The surface covered by the binder lies on a bacterial VOC domain-containing protein. It spans several strands, their neighbouring loops and a little helix, and mixes aromatic and methionine side chains with polar and charged ones. The binder is a nanobody, whose variable loops are called CDR1, CDR2 and CDR3.

Target sequence: MTAKHAGQLLWTDLTVKNAEEVRAFYEAVIGWISQPVEMETRTDYMMVAAGERPTAPEGMDKIAAGICNAVAEIADLPPQWLNYWGVDDLDASRAACEAHGGRLLTGIKTHGNSRYCAIADPAGAVCGLFEQND

Starting nanobody: QVQLQESGGGLVQAGGSLRLSCAASGTVSSDAMWGWYRQAPGKQREWVAGITSGGTAYYADFVKGRFTISRDNAKNTVFLQMNSLKPEDTAVYYCNRFDYRFGSIRDPWGKGTQVTVSS

Predicted structure:
Amino acid sequence: MTAKHAGQLLWTDLTVKNAEEVRAFYEAVIGWISQPVEMETRTDYMMVAAGERPTAPEGMDKIAAGICNAVAEIADLPPQWLNYWGVDDLDASRAACEAHGGRLLTGIKTHGNSRYCAIADPAGAVCGLFEQND
Amino acid sequence: QVQLQESGGGLVQAGGSLRLSCAASGTVSSDAMWGWYRQAPGKQREWVAGITSGGTAYYADFVKGRFTISRDNAKNTVFLQMNSLKPEDTAVYYCNRFDYRFGSIRDPWGKGTQVTVSS
């Protein structure tokens, strides 16, 4: 389902090397609760508002944000919250970014059939771009 | 590009059991989370069960302990053991990988495997 969410906020996450500690920090500061997502090589955390209970991993509409152990994908960037915005055509968006004074901070990363990257705007603010493909 | 092949469906009487298998071909990340889904005629595809690469299993509420998801990481294969089958479980069953981020399905859907439960 191509371009289904263009222009919308699709995901917010924080990628850090010490995700367990940072997860606990945001539980204390914001009052989130966490649900670990155990991977073979890492544990990431889905963060939800107190009182929400996702019933399955696909209960994504109740997830406030991800806190991810940074390994390869964006580990070279400073720790920061990234909003991922949907785009119709990632190549076109990357070209537009450079043409309008932005910077490409990563190459194109794949996520199944979908693609994403990180950019900086002319003021230096960083976000993600995500091209959803099925 | 990953291609998915579901198998193990068939016709079974209510109360019976079936074991579904899903094999992935192509390049598969060991960190993939797997899910089983089903689609009955005239209905939307719905999630049935999921399993993390660490082996933690999740189930839709309607499963009520009747199904068990498992995986064999070495063979890129996921299974669904279905017990105490009901006519309401009649559907085409599909597997897919998913990522909790973005809520996205990661692969093209396979053909699925038909499960038919007679009353």
């Amino acid at each position: 389902m191509t371009a289904k969410h263009a222009g919308q906020l699709l995901w917010t996450d924080l990628t850090v090397k010490n995700a367990e500690e940072v997860r606990a920090f945001y539980e204390a500061v914001i009052g989130w609760i966490s649900q670990p997502v155990e991977m073979e090589t890492r544990t990431d955390y889905m963060m939800v508002a107190a009182g929400e209970r996702p019933t399955a991993p696909e209960g994504m509409d109740k997830i406030a944000a991800g806190i991810c152990n940074a390994v390869a994908e964006i580990a070279d960037l400073p720790p920061q919250w990234l909003n991922y915005w949907g785009v119709d055509d990632l190549d076109a968006s990357r070209a537009a970014c450079e043409a309008h004074g932005g910077r490409l901070l990563t190459g194109i990363k794949t996520h199944g059939n979908s693609r994403y990257c990180a950019i900086a705007d002319p003021a230096g603010a960083v976000c993600g771009l995500f091209e959803q493909n099925d | 590009q990953v291609q998915l092949q579901e198998s193990g469906g068939g016709l079974v009487q209510a109360g019976g059991s079936l074991r579904l298998s899903c094999a992935a071909s192509g390049t598969v990340s060991s960190d993939a989370m797997w899910g089983w889904y089903r689609q009955a005629p005239g209905k939307q595809r719905e999630w049935v069960a999921g399993i993390t690469s660490g082996g933690t299993a999740y189930y839709a509420d309607f499963v009520k302990g009747r199904f068990t998801i498992s995986r064999d990481n070495a063979k890129n294969t996921v299974f669904l053991q279905m017990n105490s089958l009901k006519p309401e479980d009649t559907a085409v069953y599909y597997c897919n990988r998913f990522d909790y981020r973005f809520g996205s399905i990661r692969d093209p859907w396979g053909k699925g495997t038909q499960v038919t439960v007679s009353s």

Residues are numbered sequentially along each chain, not by an antibody scheme. Every structure and binding effect described here is a computed prediction, not a measurement. Each mutant is built on and compared with the reference, the best design so far. The first reference is the starting nanobody, which has no reliably modelled position on the target.

## Mutant 1: R101D/G103P

Owing to R101D/G103P, the complex is predicted to weaken. These CDR3 swaps reverse a charge and stiffen the backbone. Neither design docks convincingly, so contacts cannot explain the difference. The starting nanobody remains the reference.

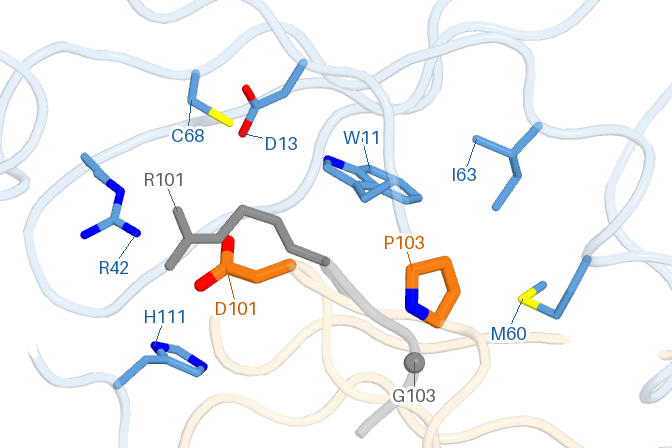
R101D/G103P near target W11, D13 and R42, with old side chains in gray, new ones in orange and target residues in blue. The close-ups each come from a single predicted structure, whose polar contacts are dashed; the text counts only contacts that most of the models share.

## Mutant 2: R106D

Introducing R106D into the binder raises its predicted affinity, and a credible pose appears. D106, in CDR3, hydrogen-bonds to target N113, Q132 and the N133 backbone. A short acceptor may suit this amide-rich patch better than arginine, despite the like charge of target D134 nearby. This mutant becomes the reference.

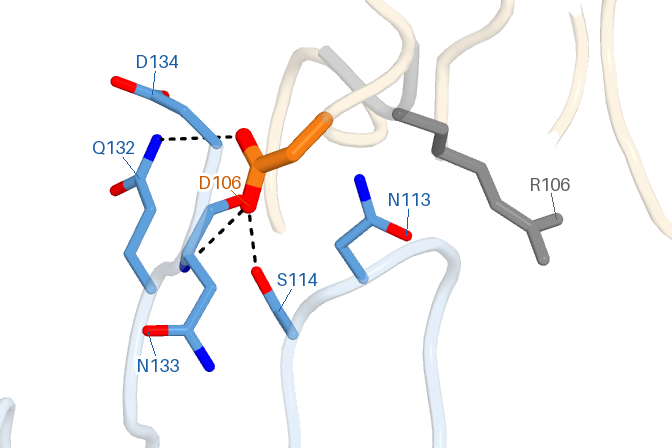
R106D near target N113, Q132, N133 and D134, with the old binder laid onto the new pose.

## Mutant 3: T52F/T56H/R101Q

The T52F/T56H/R101Q mutant is expected to bind more weakly than the reference, and its pose becomes uncertain. In the reference, CDR2 residues T52 and T56 meet target E38, the former through a hydrogen bond to its backbone. Binder R101 lies against target W11 and forms salt bridges with D13 and E73. Added bulk in CDR2 or the lost charge could be responsible. The swaps are dropped.

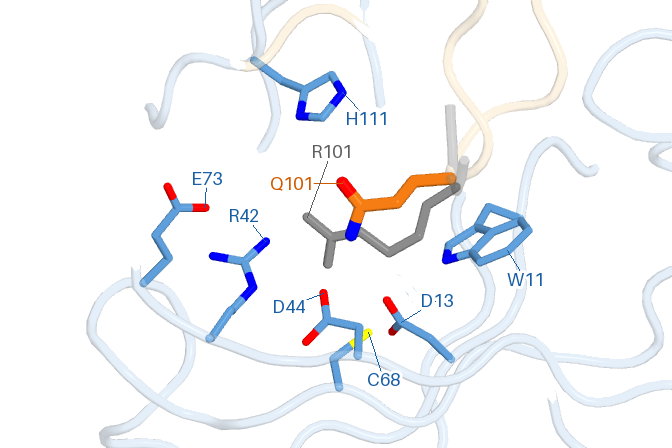
R101Q among target W11, D13, R42 and E73.

## Mutant 4: S29D/F98Y/D99Y

With S29D/F98Y/D99Y, the modelled binder holds the target far more firmly. In CDR3, Y98 keeps the phenylalanine's contact with target P57, reaches M60 and hydrogen-bonds to the T55 backbone. Y99 rests on target H111, as the aspartate did, and also covers G112. D29 in CDR1 only grazes G112, where serine had no steady contact.

Binder Y37 and Y58 gain contacts, while W47, I105 and D106 each lose some. Broader aromatic packing plausibly helps, but no swap can be credited alone. All three enter the reference.

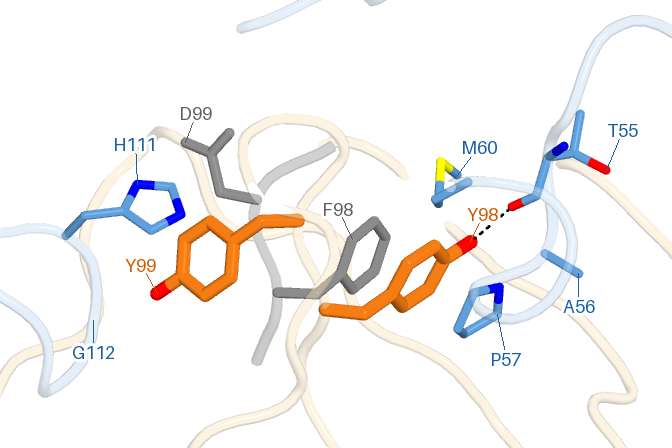
F98Y/D99Y beside target T55, P57, M60, H111 and G112.

## Mutant 5: T52S/Y58F

With T52S/Y58F, the predicted association improves. In CDR2, S52 preserves the hydrogen bond to the target E38 backbone. F58 gives up the tyrosine's bonds to target Q35 and the P36 backbone, and lies against Q35 and T55. Binder T56 gains packing on target V37 and its own bond to the E38 backbone, while binder Y98 loses its bond to T55.

CDR2 may now sit better along this strand, which would outweigh the lost hydrogen bonds. Both swaps are carried forward.

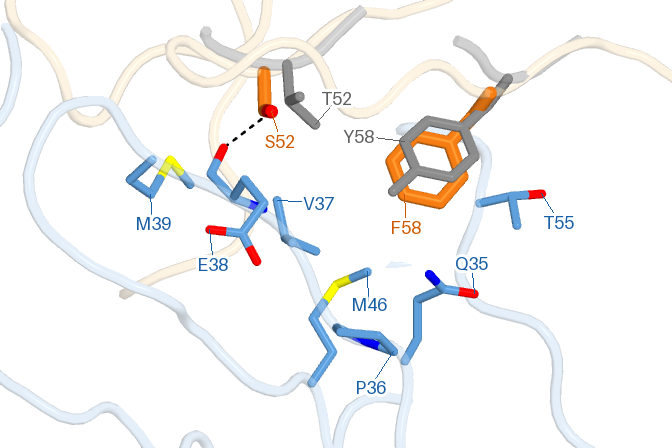
T52S/Y58F along target Q35, P36, V37, E38 and T55.

## Mutant 6: Y100W/D107G

Under the CDR3 swaps Y100W/D107G, the modelled complex stays about as stable as before. Binder Y100 nestles among target W11, M39, M46, M60 and I63 and hydrogen-bonds to D44. Tryptophan loses that bond and M39 but reaches V37, Y45 and G66, perhaps an even trade. Binder D107 only brushed target N113, so glycine has little to forfeit. The reference is unchanged.

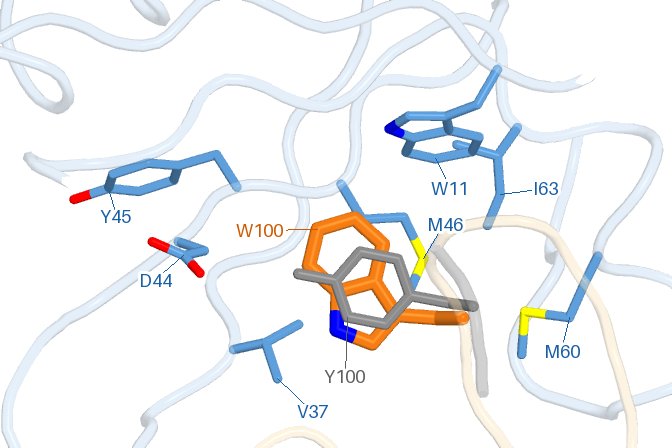
Y100W among target W11, D44, M46, M60 and I63.

## Mutant 7: D31E/Y100W/D107G

Introducing D31E/Y100W/D107G leaves the predicted affinity about the same. In CDR1, D31 forms a salt bridge with target R42 and a hydrogen bond with H111. The longer E31 retains only the salt bridge, which may be the more important interaction. W100 fills much the same hydrophobic site as the tyrosine, and G107 hardly touches the target. None is kept.

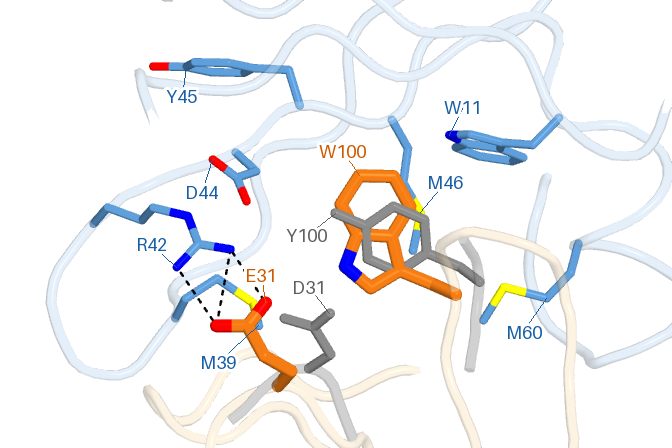
D31E/Y100W near target W11, R42, D44 and M46.

## Mutant 8: D31E

For the D31E mutant, computed binding is on par with the reference. E31 keeps the salt bridge to target R42 and the packing on H111, but not the hydrogen bond, and binder Y100 loses contact with target M39. This isolated swap suggests that the bond to H111 is dispensable and either acid will serve. The reference retains D31.

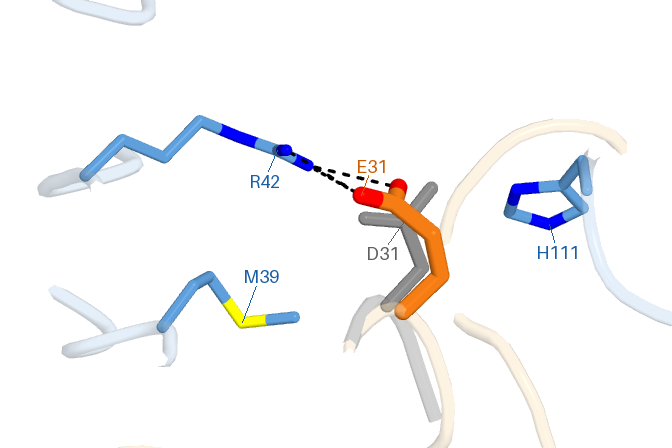
D31E beside target M39, R42 and H111.

## Mutant 9: S52K/R97K

With S52K/R97K, the binder is expected to hold the target far less firmly, and no dependable pose remains. Binder S52 was bonded to the target E38 backbone, whereas R97 in CDR3 merely skimmed G112 and N113. A long lysine may not fit where serine and threonine do, although a role for R97 in shaping its loop cannot be excluded. Both swaps are discarded.

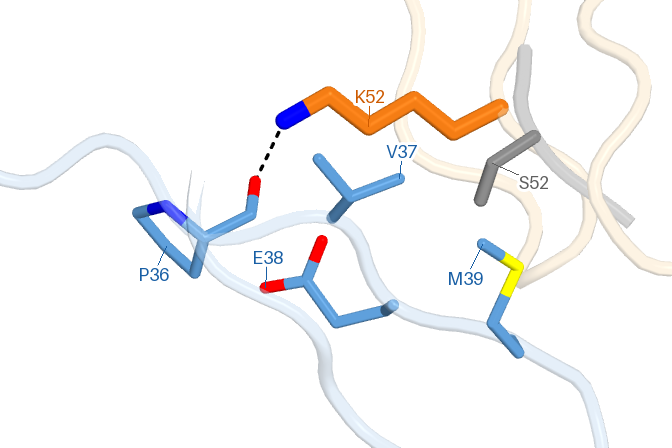
S52K beside target P36, V37, E38 and M39.

## Mutant 10: D31L/G54D/F102W

With D31L/G54D/F102W, the predicted association deteriorates sharply, leaving no trustworthy pose. Leucine cannot replace the salt bridge to target R42. In CDR2, G54 made a backbone-to-backbone hydrogen bond with target E38, and aspartate adds bulk and like charge there. In CDR3, F102 sat among target W11, Y84, H111, Y116 and F130, where tryptophan may be too large. Any of these could explain the loss, and the reference stands.

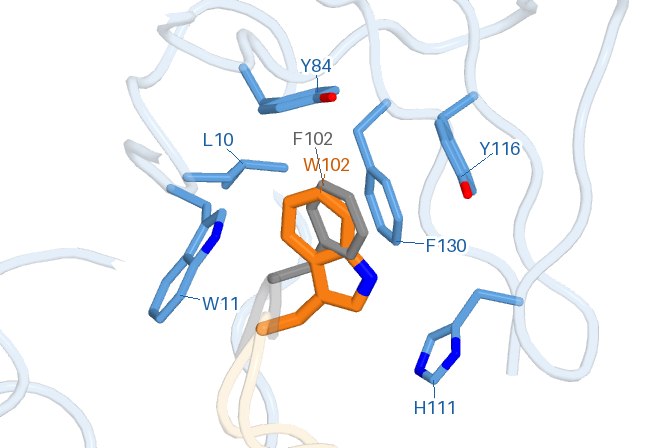
F102W among target W11, Y84, H111, Y116 and F130.

## Mutant 11: D31Q/F102N/S104Y

Owing to D31Q/F102N/S104Y, the modelled complex weakens greatly. Neutral Q31 loses the salt bridge to target R42, and small, polar N102 makes only glancing contacts in place of the phenylalanine's aromatic packing. Y104 in CDR3 settles against target H5, L10 and Q132, where serine scarcely reached Q132, but binder Y100 loses target W11. The new surface apparently cannot offset the central losses. The swaps are set aside.

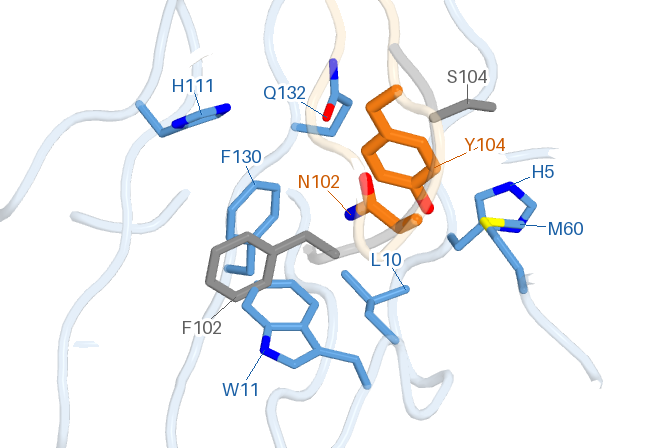
F102N/S104Y near target H5, L10, W11, F130 and Q132.

## Mutant 12: R101K

Introducing R101K into the binder lowers its predicted affinity. Like arginine, lysine lies against target W11 and pairs with D13, and it even avoids the close approach to positively charged R42. Yet binder D29 loses a hydrogen bond to the target G112 backbone, Y100 loses target I63, and F102 loses target Y116. Charge alone seems insufficient: arginine's flat, extended tip may help seat the whole loop. R101 stays.

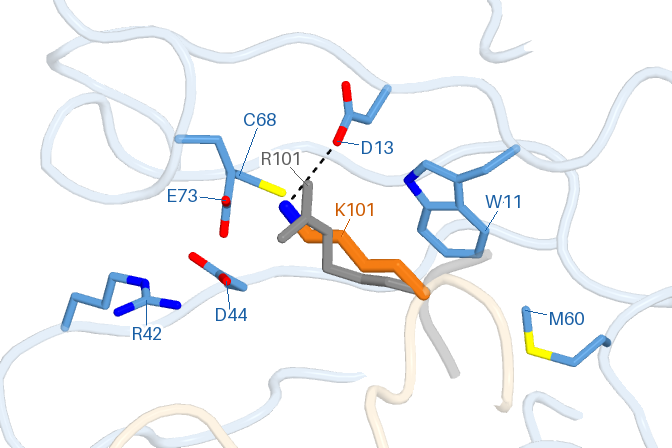
R101K near target W11, D13 and R42.

## Mutant 13: D31E/Y100W

The D31E/Y100W mutant is computed to bind about as well as the reference. E31 still pairs with target R42, though it leaves H111 and approaches the like-charged D44. W100 trades target M39, M60 and the D44 hydrogen bond for V37 and Y45, and binder F102 slips off target Y116. Keeping an acid and a large ring at these positions appears to be enough. Neither swap is adopted.

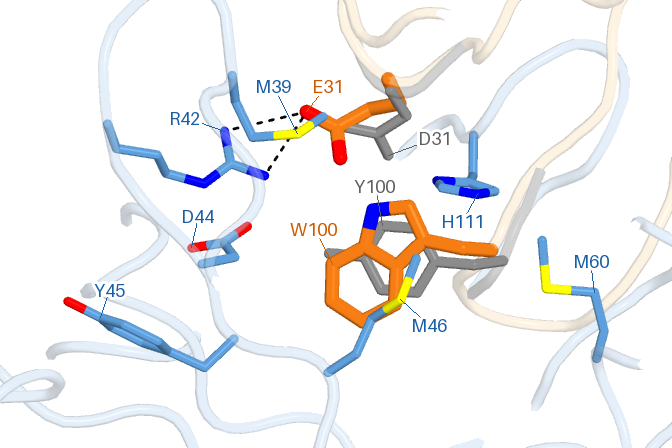
D31E/Y100W near target R42, D44, Y45 and M46.

## Mutant 14: S30N/R101M

With S30N/R101M, the modelled binder grips the target much less firmly. N30 in CDR1 gains a hydrogen bond to target E40, which serine only brushed. M101 still packs against target W11 but cannot form the salt bridge to D13. As with lysine, binder Y100 and F102 lose target I63 and Y116. Removing the arginine is the likelier cause, though N30 is not tested alone. The reference holds.

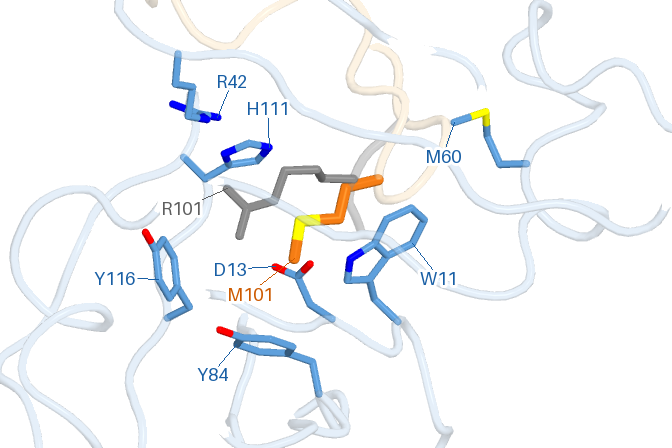
R101M near target W11, D13, R42 and Y116.

## Mutant 15: M33P/S53G/F58W

With M33P/S53G/F58W, the predicted association is far poorer, and the pose is no longer reliable. M33 in CDR1 had little contact with the target, but proline could distort the binder's backbone. In CDR2, glycine removes the serine that hydrogen-bonded to the target E40 backbone, and tryptophan may crowd target Q35 and T55. These effects cannot be separated, and the swaps are dropped.

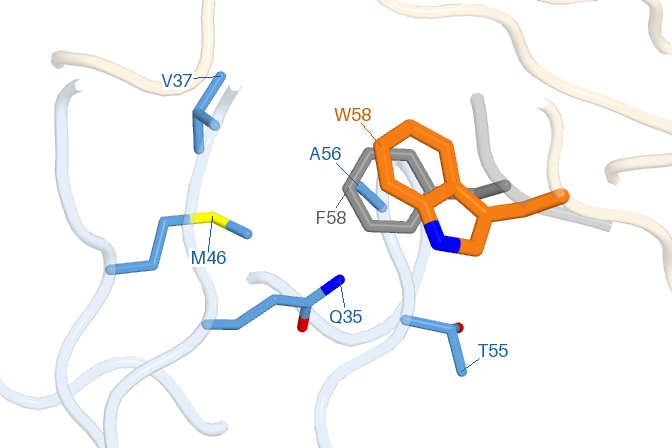
F58W near target Q35, V37 and T55.

## What the target asks of a binder

The best design overall is mutant 5, which carries S29D/T52S/Y58F/F98Y/D99Y/R106D. It is predicted to bind far better than the starting nanobody, with moderate confidence in its interface.

Final nanobody: QVQLQESGGGLVQAGGSLRLSCAASGTVDSDAMWGWYRQAPGKQREWVAGISSGGTAFYADFVKGRFTISRDNAKNTVFLQMNSLKPEDTAVYYCNRYYYRFGSIDDPWGKGTQVTVSS

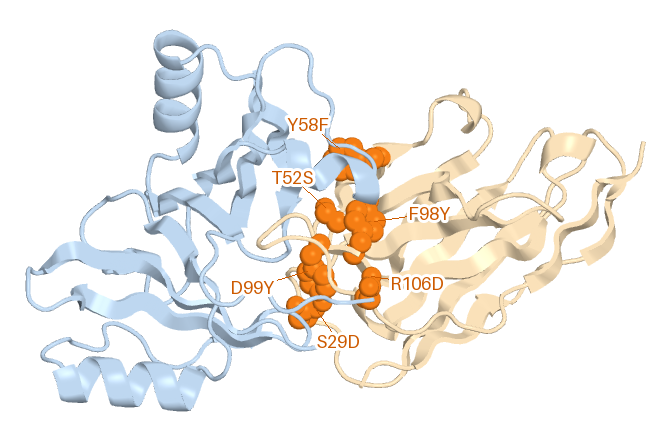
The whole final complex, with the target in pale blue, the binder in pale orange and side chains that differ from the start as orange spheres.

The predictions favor an aromatic CDR3 gathered around target W11. Binder position 100 accepts tyrosine or tryptophan in the methionine-rich site, and F102 fits the target's aromatic cluster. Between them, arginine at 101 pairs with target D13, and even lysine does worse. Binder Y98 and Y99 extend the interface to target P57 and H111, supported by framework Y37 and W47 around P57.

At the edges, the models prefer an acid at binder position 31 facing target R42, and aspartate over arginine at 106. They favor small residues at binder positions 52 to 54 and threonine at 56, bonding to the target backbone at E38 and E40, with F58 packed alongside.

The predictions argue against replacing binder R101. On the weaker evidence of combined swaps, they also disfavor a neutral residue at 31, added bulk in CDR2, proline at 33, and tryptophan or asparagine at 102.